# Side-chain choices in a nanobody against CutA1

The target is a CutA1 divalent ion tolerance family protein from Pseudomonadota.

Target sequence: MIGDLPGDGSDIRLVYCPFADEEEARTIARTVVREQLAACANIMAPALAICHWQGELTETAEVPVLFKTALPQSKALVARIVHLHSYDEPAVLVLPVDYCPPSFRAWVMGQTLAID

Starting nanobody, numbered sequentially rather than by an antibody scheme: EVQLVESGGGVVQPGRSLRLSCAASGFSDPVKIVHWVRQAPGKGLEWIGNIGVLDRTYYNPSLKSLVTISRDDSTNTLYLQMNSLRAEDTAIYYCARLYNTFYGSIFDYWGKGTLVTVSS

This is the structural model for those sequences.
Amino acid sequence: MIGDLPGDGSDIRLVYCPFADEEEARTIARTVVREQLAACANIMAPALAICHWQGELTETAEVPVLFKTALPQSKALVARIVHLHSYDEPAVLVLPVDYCPPSFRAWVMGQTLAID
Amino acid sequence: EVQLVESGGGVVQPGRSLRLSCAASGFSDPVKIVHWVRQAPGKGLEWIGNIGVLDRTYYNPSLKSLVTISRDDSTNTLYLQMNSLRAEDTAIYYCARLYNTFYGSIFDYWGKGTLVTVSS
Repeated sequence: MIGDLPGDGSDIRLVYCPFADEEEARTIARTVVREQLAACANIMAPALAICHWQGELTETAEVPVLFKTALPQSKALVARIVHLHSYDEPAVLVLPVDYCPPSFRAWVMGQTLAID
Repeated sequence: EVQLVESGGGVVQPGRSLRLSCAASGFSDPVKIVHWVRQAPGKGLEWIGNIGVLDRTYYNPSLKSLVTISRDDSTNTLYLQMNSLRAEDTAIYYCARLYNTFYGSIFDYWGKGTLVTVSS
């Protein structure tokens, strides 16, 4: 069951970041995948962000993206996303991976080799 | 002191072009997004457009063919090029920084504005 698969995805990371719109999400995702900072990116359906701001609730439509990358690249990927993001303070989260199949891990590592 | 200063306004004949400048100074970090906004006499604020990261620009659809926004990072100056000016373009023109976050946004710095008068 859930505990049957001892995971070693410790060198894989997911990076979650919503963007202001789909055009921004596409542009940034293409950039960081082309630069091999991420192996791939899933551009999701629009979501509503509901937050407190200045004593009120705000509702903002955003386009979430889930990036798949290797641990060694994760800080560079985050820095690149923050640099390119239209927000001054974007919501960028790095999530650990408990387990992934070895072939997927190998593929991610192979796609994120360039650091020049 | 952190500030935005507009310049380049004045009296101009209909059909002419005009370029306004917005000089940003005193900011500790690069300014990401700057908007141009105008206020005609007796009216509310009208958004013209913005320029952001990688010089991405977005425009008010009603003004898109008449205006161009650009930036010179070496001088921290933004520009609003306006073409084919009409009497209805008479307004005070402001540049303003949008501080934009995942939880909200605010125009936290405004210039004092520059007056453009279009008259024959």

All structures and changes in binding described here are computed predictions, and none has been checked by experiment.

## CDR3 and CDR1 at the target's acidic loop

The first step is p.Tyr99Arg in the binder's CDR3, and its predicted effect is negative. Tyr99 rests against target Asp88 and Glu89 and donates a hydrogen bond to Glu89. Arginine might seem a natural partner for these acids, yet the variant has no reliable placement on the target. The shape of the ring and the position of its hydroxyl may matter more than charge. The starting design remains the running best.

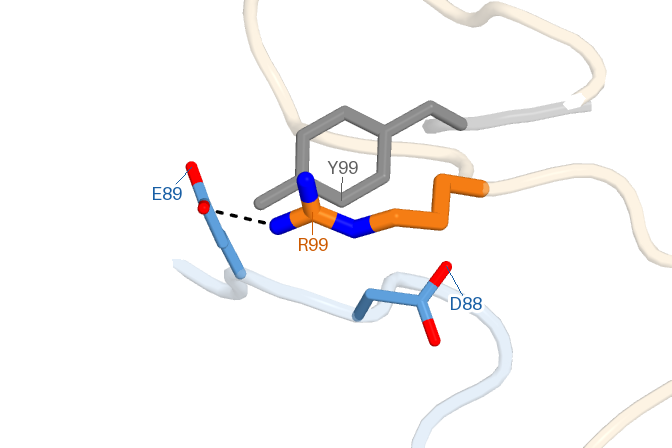
Binder mutation p.Tyr99Arg beside target Asp88 and Glu89, with the old side chain gray, the new one orange and target residues blue. The close-ups each come from a single predicted structure, whose polar contacts are dashed; the text counts only contacts that most of the models share.

For p.Phe102Lys, further along CDR3, the prediction is also negative. Phe102 forms a backbone-to-backbone hydrogen bond with target Glu89 and lies against Pro90 and Ala91. How the lysine variant sits is uncertain, but those nonpolar neighbors would plausibly offer a charged group little in return for shedding its water.

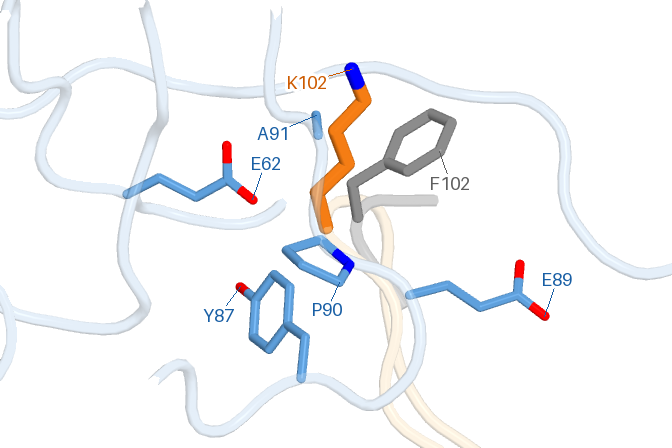
The p.Phe102Lys variant overlaid on the earlier design's pose, with target Glu62, Tyr87, Glu89, Pro90 and Ala91.

In CDR1, p.Lys32Phe has a negative predicted effect. Lys32 touches target Asp88 and hydrogen-bonds to the backbone of Val82, His85 and Tyr87, where a helix gives way to a loop. An ammonium group suits the carbonyl oxygens exposed at such a helix end. Phenylalanine has no side-chain donor, which may be why no dependable complex emerges.

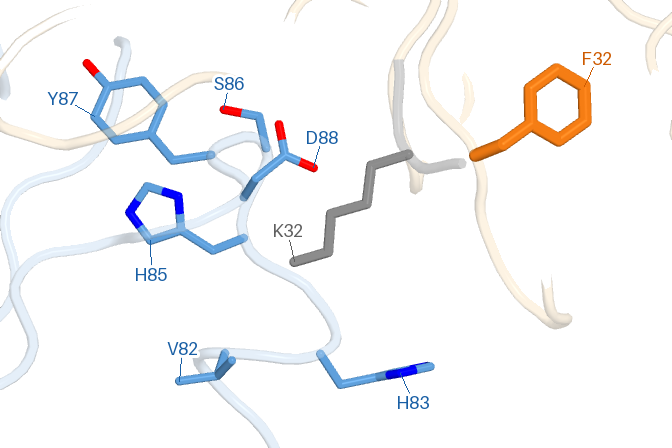
Mutation p.Lys32Phe among target Val82, His83 and His85 through Asp88.

Back in CDR3, the predicted effect of p.Asn100Arg is positive. Both residues lie against target Tyr87 and use their backbone to hydrogen-bond with Asp88 and Glu89, so the contacts do not explain the gain. Arginine may cover the tyrosine ring better or complement the nearby negative charge. This variant becomes the running best.

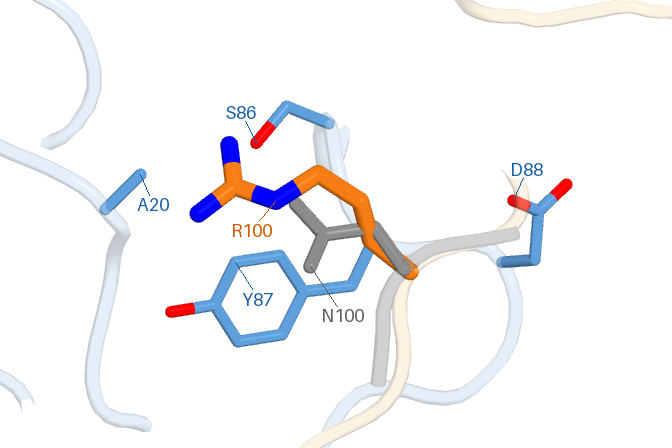
Mutation p.Asn100Arg with target Ala20, Ser86, Tyr87 and Asp88.

Adding p.Ser105Leu in CDR3 gives a negative predicted effect. Either residue hydrogen-bonds to target Trp53 through its backbone, and leucine finds no additional partner. The unchanged contact leaves the cause open, although an exposed hydrophobic side chain could be a liability. Ser105 stays.

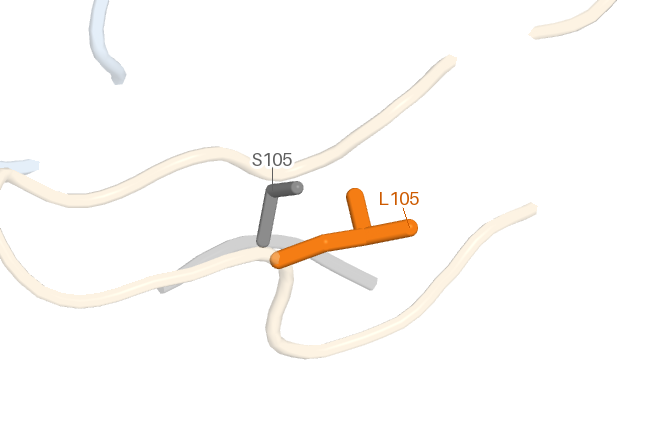
Mutation p.Ser105Leu, with no target residue near enough to be drawn.

With p.Arg100Leu, the predicted effect is strongly negative. Arg100 sits against target Tyr87 with its backbone bonded to Asp88 and Glu89, whereas the leucine variant cannot be placed with confidence. Leucine could in principle make the same backbone bonds, so the result suggests that side-chain reach or polarity matters here.

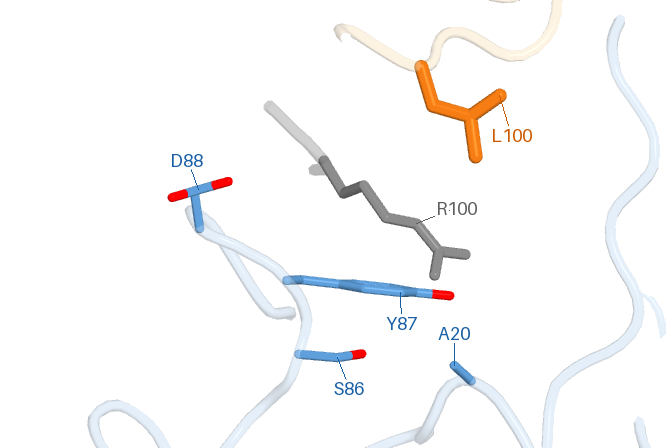
The p.Arg100Leu variant superimposed on the earlier design's pose, near target Ala20, Ser86, Tyr87 and Asp88.

The next step pairs p.Lys32Leu in CDR1 with p.Leu98Ile in CDR3, and the prediction is again strongly negative. No trustworthy arrangement of the complex results. Leucine cannot reproduce the bonds from Lys32 to the target backbone at Val82, His85 and Tyr87, while Leu98 only grazes target Asp88 to begin with. Losing the lysine is the likelier cause, although the pair does not isolate it.

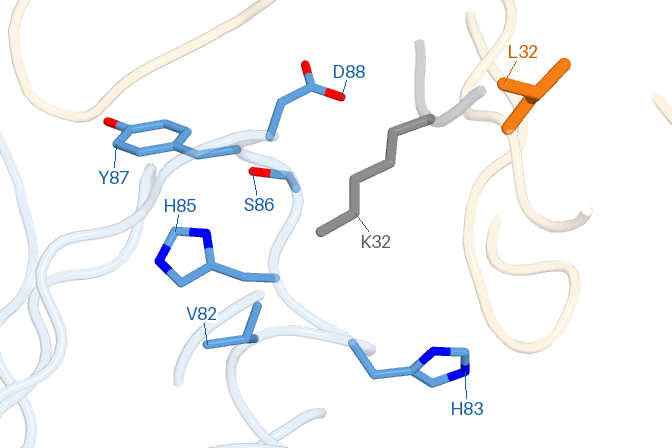
Mutation p.Lys32Leu beside target Val82, His83 and His85 through Asp88.

Together, p.Phe102Lys and p.Tyr103Arg have a large negative predicted effect. In the running best, these CDR3 rings cover largely nonpolar surface: Phe102 meets target Pro90 and Ala91, and Tyr103 meets Cys51 and Trp53. Adjacent positive charges probably suit that surface poorly, and the variant's position is unresolved. Neither mutation is kept.

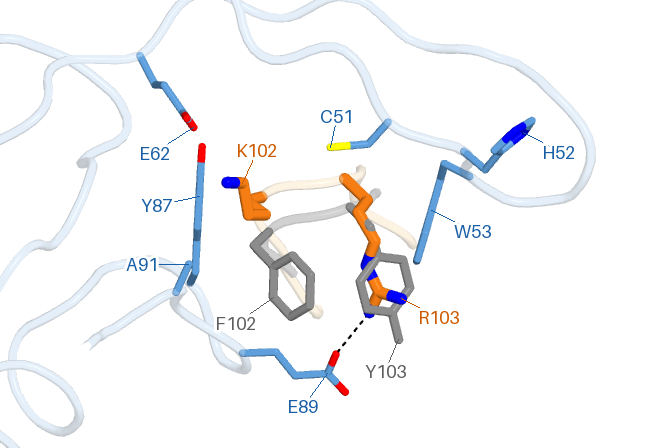
Mutations p.Phe102Lys and p.Tyr103Arg with target residues including Cys51, Trp53, Glu89 and Ala91.

## CDR2 and the flanks of CDR3

In CDR2, p.Arg56Tyr comes out negative in the prediction. Arg56 forms a salt bridge with target Asp21 and leans on Glu24, while tyrosine only lies against Glu23. This acidic patch at the start of a helix appears to prefer a positive partner to a neutral ring, and Arg56 is retained.

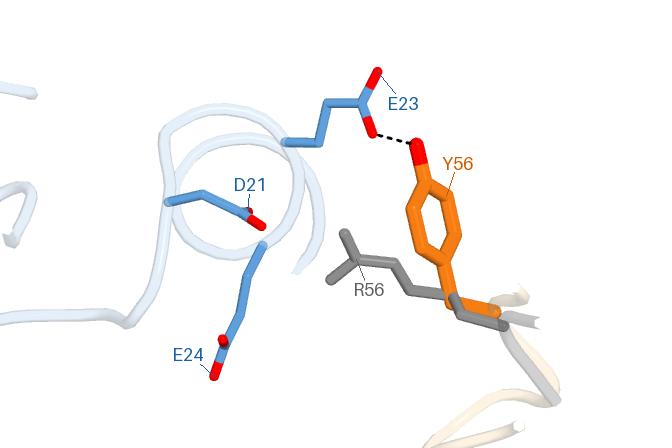
Mutation p.Arg56Tyr facing target Asp21, Glu23 and Glu24.

A negative predicted effect also follows from p.Arg97Ser with p.Ser105Tyr, both in CDR3. Arg97 has a marginal contact with target Asp88 that serine does not sustain, and Tyr105 preserves the backbone bond to Trp53. Binder Lys32 and Leu54 gain contact with target Asp88 and Leu84, respectively, but this is not enough. The cost could come from removing a charge near Asp88, adding bulk at position 105, or both.

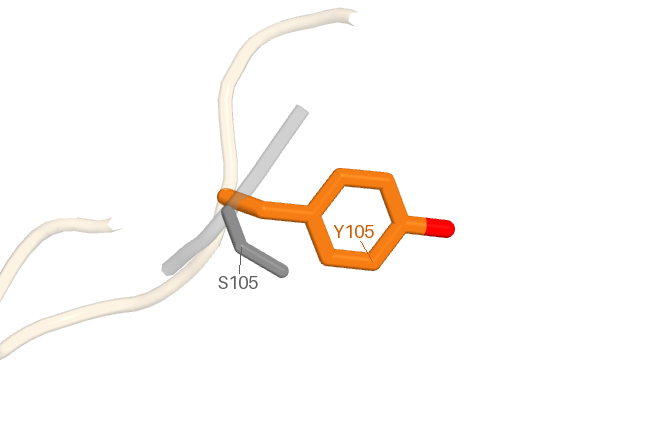
Mutation p.Ser105Tyr, which has no target residue close enough to show.

When p.Val53Asp in CDR2 is combined with p.Ser105Met in CDR3, the predicted effect is strongly negative. Val53 nestles against target Leu84 and Ser86, and Ser105 bonds to Trp53, but the variant has no well-defined binding mode. Pressing a carboxylate against a leucine, on an already acidic surface, is a plausible penalty. The methionine may contribute too.

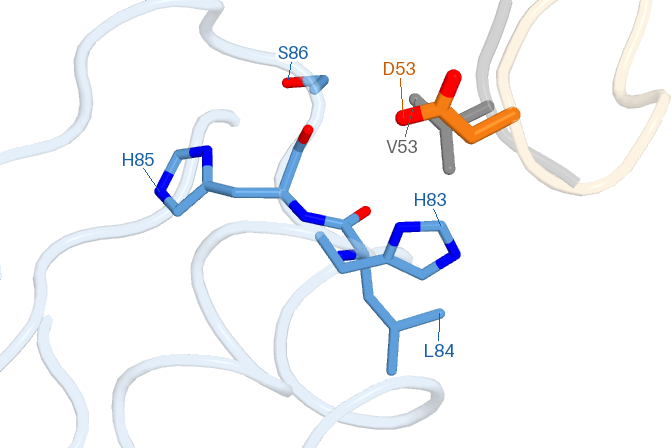
Mutation p.Val53Asp, laid onto the earlier design's pose, with target His83 through Ser86.

The CDR3 pair p.Arg100Lys and p.Ser105Glu is predicted to be roughly neutral. Lys100 keeps the contact with target Tyr87 and the backbone bonds to Asp88 and Glu89, and Glu105 keeps the backbone bond to Trp53. Unless opposing effects cancel, position 100 accepts another long cation and position 105 another polar residue. The running best still carries only p.Asn100Arg.

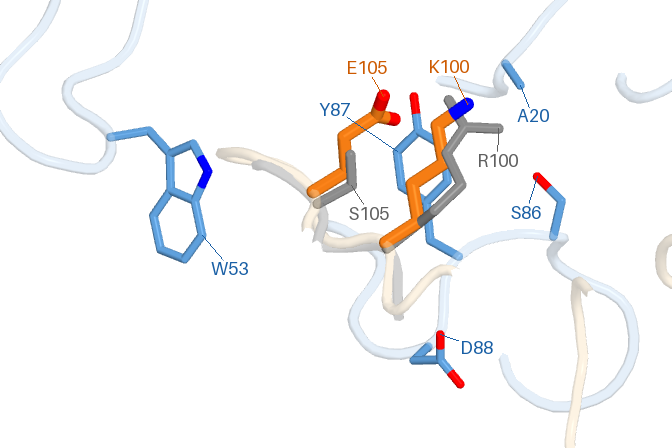
Mutations p.Arg100Lys and p.Ser105Glu with target Ala20, Trp53 and Ser86 through Asp88.

## Along the target's strands and helices

For p.Tyr103His in CDR3, the predicted effect is likewise about neutral. Histidine lies against the target strand at Cys51 and Trp53, as tyrosine does, and its backbone adds a hydrogen bond to Thr58. Binder Lys32 also picks up target Asp88, and binder Leu54 picks up Leu84. Extra contacts thus need not mean stronger predicted binding, and the mutation is not carried forward.

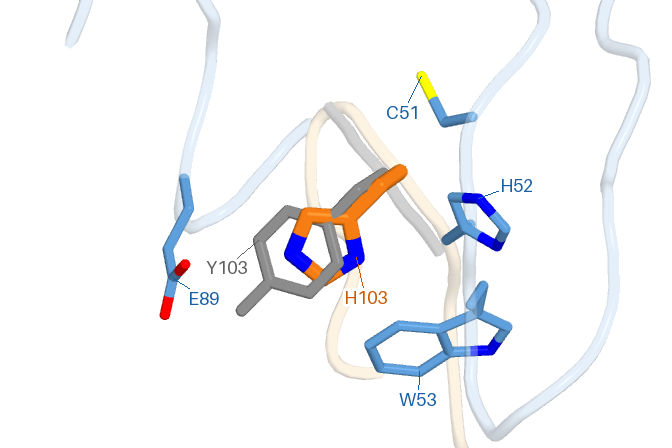
Mutation p.Tyr103His next to target Cys51, His52, Trp53 and Glu89.

Combining p.Val53Thr in CDR2 with p.Tyr103Ala in CDR3 has a positive predicted effect. Thr53, similar in shape to valine but more polar, stays against target Ser86 and gives up Leu84. Ala103 still reaches Cys51 and Trp53 and gains the backbone bond to Thr58. Nearby, binder Thr101 now touches target Trp53, and binder Phe102 settles against Glu89.

A large ring at position 103 appears dispensable, and removing it may let the loop sit closer. Neither mutation can be credited alone, and both enter the running best.

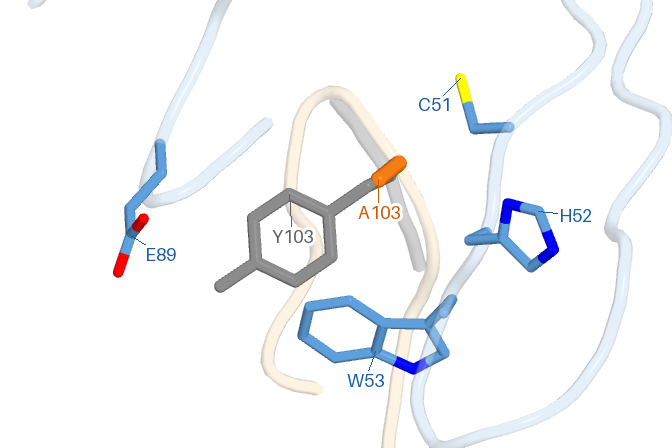
Mutation p.Tyr103Ala next to target Cys51, His52, Trp53 and Glu89.

The prediction for p.Leu98Val with p.Gly104Leu, both in CDR3, is strongly negative. Position 98 only brushes target Asp88 either way, while Leu104 makes fuller contact with Trp53 than glycine does. Elsewhere the interface shifts. Binder Ile33 meets target Ser86, binder Thr53 trades Ser86 for Leu84, and binder Leu54 also reaches Leu84.

Meanwhile, binder Arg97 loses the salt bridge it makes with target Asp88 in the running best, and Phe102 no longer rests against Glu89. A side chain at position 104 may distort the loop, though this step cannot separate the two mutations. Both are set aside.

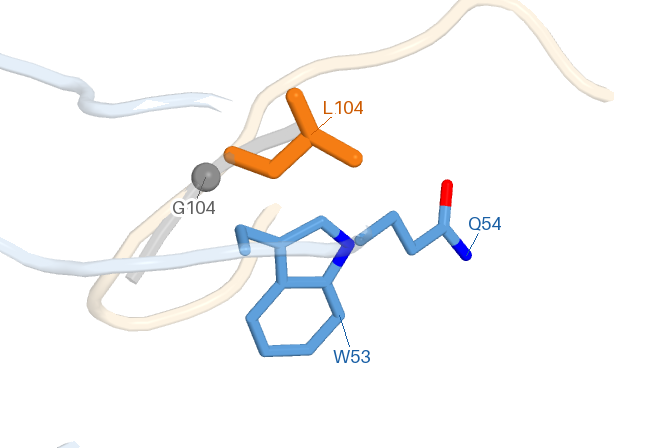
Mutation p.Gly104Leu beside target Trp53 and Gln54.

In CDR2, p.Leu54Phe yields a positive predicted effect. Leucine touches only target Thr27, whereas phenylalanine spans Thr27, Ile28 and Leu84. The broader ring seems to fill a hydrophobic patch between two helical segments. Binder Lys32 also gains contact with target His85 and Ser86, and Phe54 joins the running best.

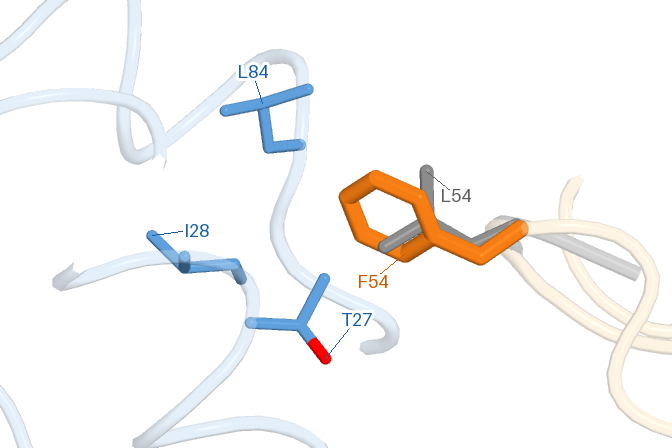
Mutation p.Leu54Phe with target Thr27, Ile28 and Leu84.

## Around target Tyr87 and Trp53

With p.Ile33Thr in CDR1 and p.Phe102His in CDR3, the predicted effect is positive. Position 33 only skims target Ser86 before and after. His102 retains the backbone bond to Glu89 and the contact with Ala91, but now lies against Tyr87 instead of Glu89 and Pro90. Binder Ile106 reaches target Trp53, and binder Lys32 exchanges its contact with Ser86 for one with Asp88.

Histidine preserves a flat ring while adding polarity, which may suit this mixed surface. Its contribution cannot be separated from that of Thr33, and the running best takes both.

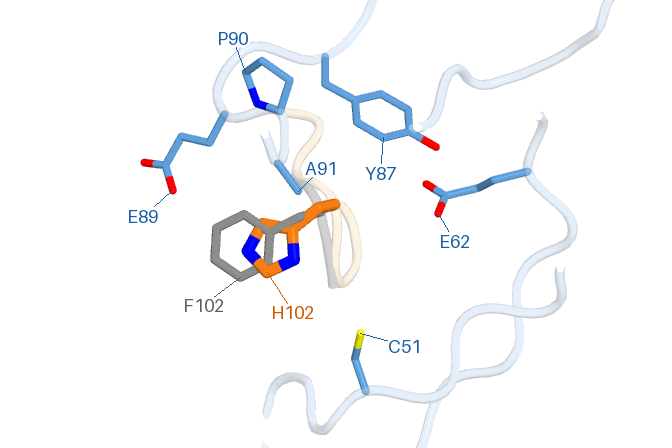
Mutation p.Phe102His among target Cys51, Glu62, Tyr87, Glu89, Pro90 and Ala91.

On its own, p.Gly104Ile in CDR3 has a strongly negative predicted effect. Isoleucine presses against target Trp53, which glycine hardly reaches, but the backbone bond from binder Ser105 to Trp53 disappears. Binder Lys32 and Thr53 also lose their respective contacts with target Asp88 and Ser86. Taken with the Leu104 variant, this suggests that the loop depends on glycine's small size or backbone freedom, and Gly104 stays.

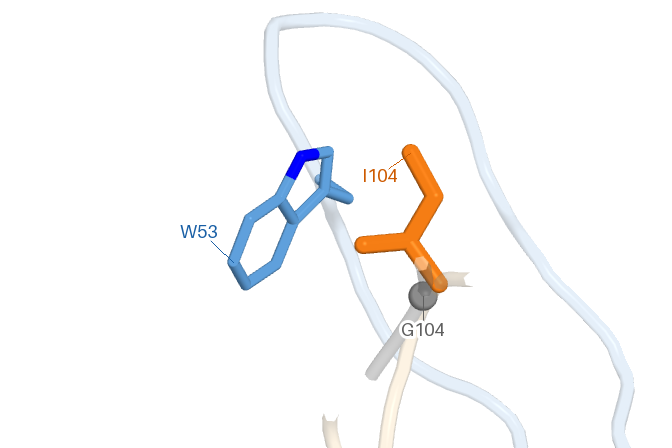
Mutation p.Gly104Ile beside target Trp53.

For p.Lys32Tyr in CDR1, the predicted effect is large and negative. Lysine bonds to the target backbone at Val82, His85 and Tyr87 and lies against His85 and Asp88. Tyrosine manages only a glancing contact with His83, and binder Thr53 loses target Ser86. A hydroxyl on a rigid ring apparently cannot replace an ammonium group on a flexible chain, so the running best is unchanged.

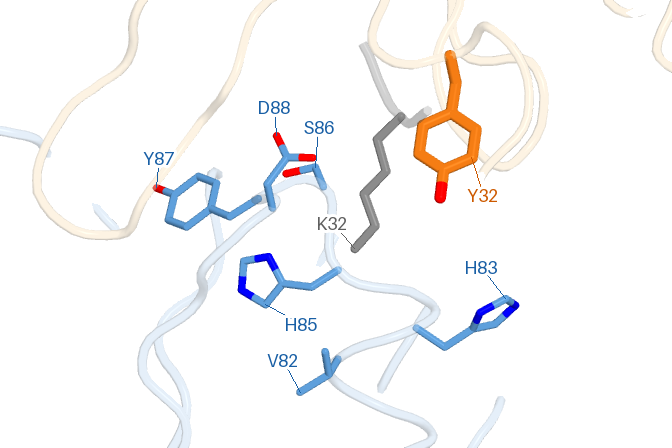
Mutation p.Lys32Tyr with target Val82, His83 and His85 through Asp88.

## The interface as a whole

The best design overall carries p.Ile33Thr, p.Val53Thr, p.Leu54Phe, p.Asn100Arg, p.Phe102His and p.Tyr103Ala. Its predicted binding is far better than that of the start, and its interface is modelled with confidence.

Final sequence: EVQLVESGGGVVQPGRSLRLSCAASGFSDPVKTVHWVRQAPGKGLEWIGNIGTFDRTYYNPSLKSLVTISRDDSTNTLYLQMNSLRAEDTAIYYCARLYRTHAGSIFDYWGKGTLVTVSS

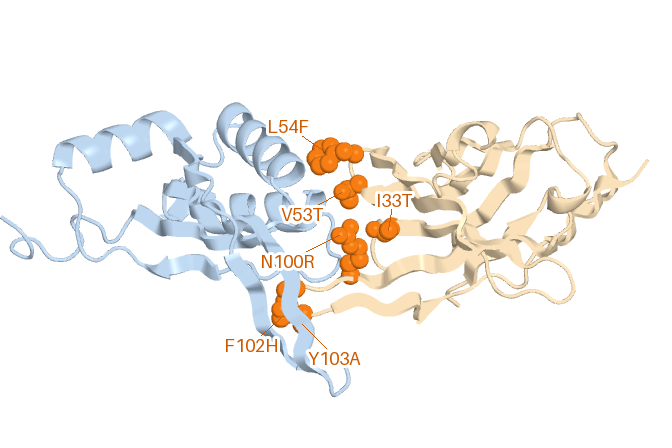
The whole final complex, with the target pale blue, the binder pale orange and side chains that differ from the start as orange spheres.

The predictions favor a binder that grips the target loop from His85 to Ala91. Binder Lys32 supplies hydrogen bonds where that loop leaves its helix, and every variant lacking it fares worse. In CDR3, Arg97 pairs with target Asp88, Tyr99 bonds to Glu89, and the backbone at positions 100 and 102 fastens to the target's own. The preferred side chains are a long cation at 100 and a flat ring at 102.

In CDR2, the predictions favor a small uncharged residue at 53, an aromatic ring at 54 for the hydrophobic patch between helices, and arginine at 56, which in the final design forms salt bridges with target Asp21 and Glu23. By the target's strands, modest size serves well: alanine suffices at binder position 103, with glycine at 104 and a polar residue at 105, while Thr101 and Ile106 lie against target Trp53.

The predictions argue against bulk at binder position 104, leucine at 100 or 105 and, less certainly, an acid at 53. They also discourage adding positive charge simply because the target site is acidic. It is favored at positions 32, 56, 100 and probably 97, but disfavored in place of the rings at 99 and 102.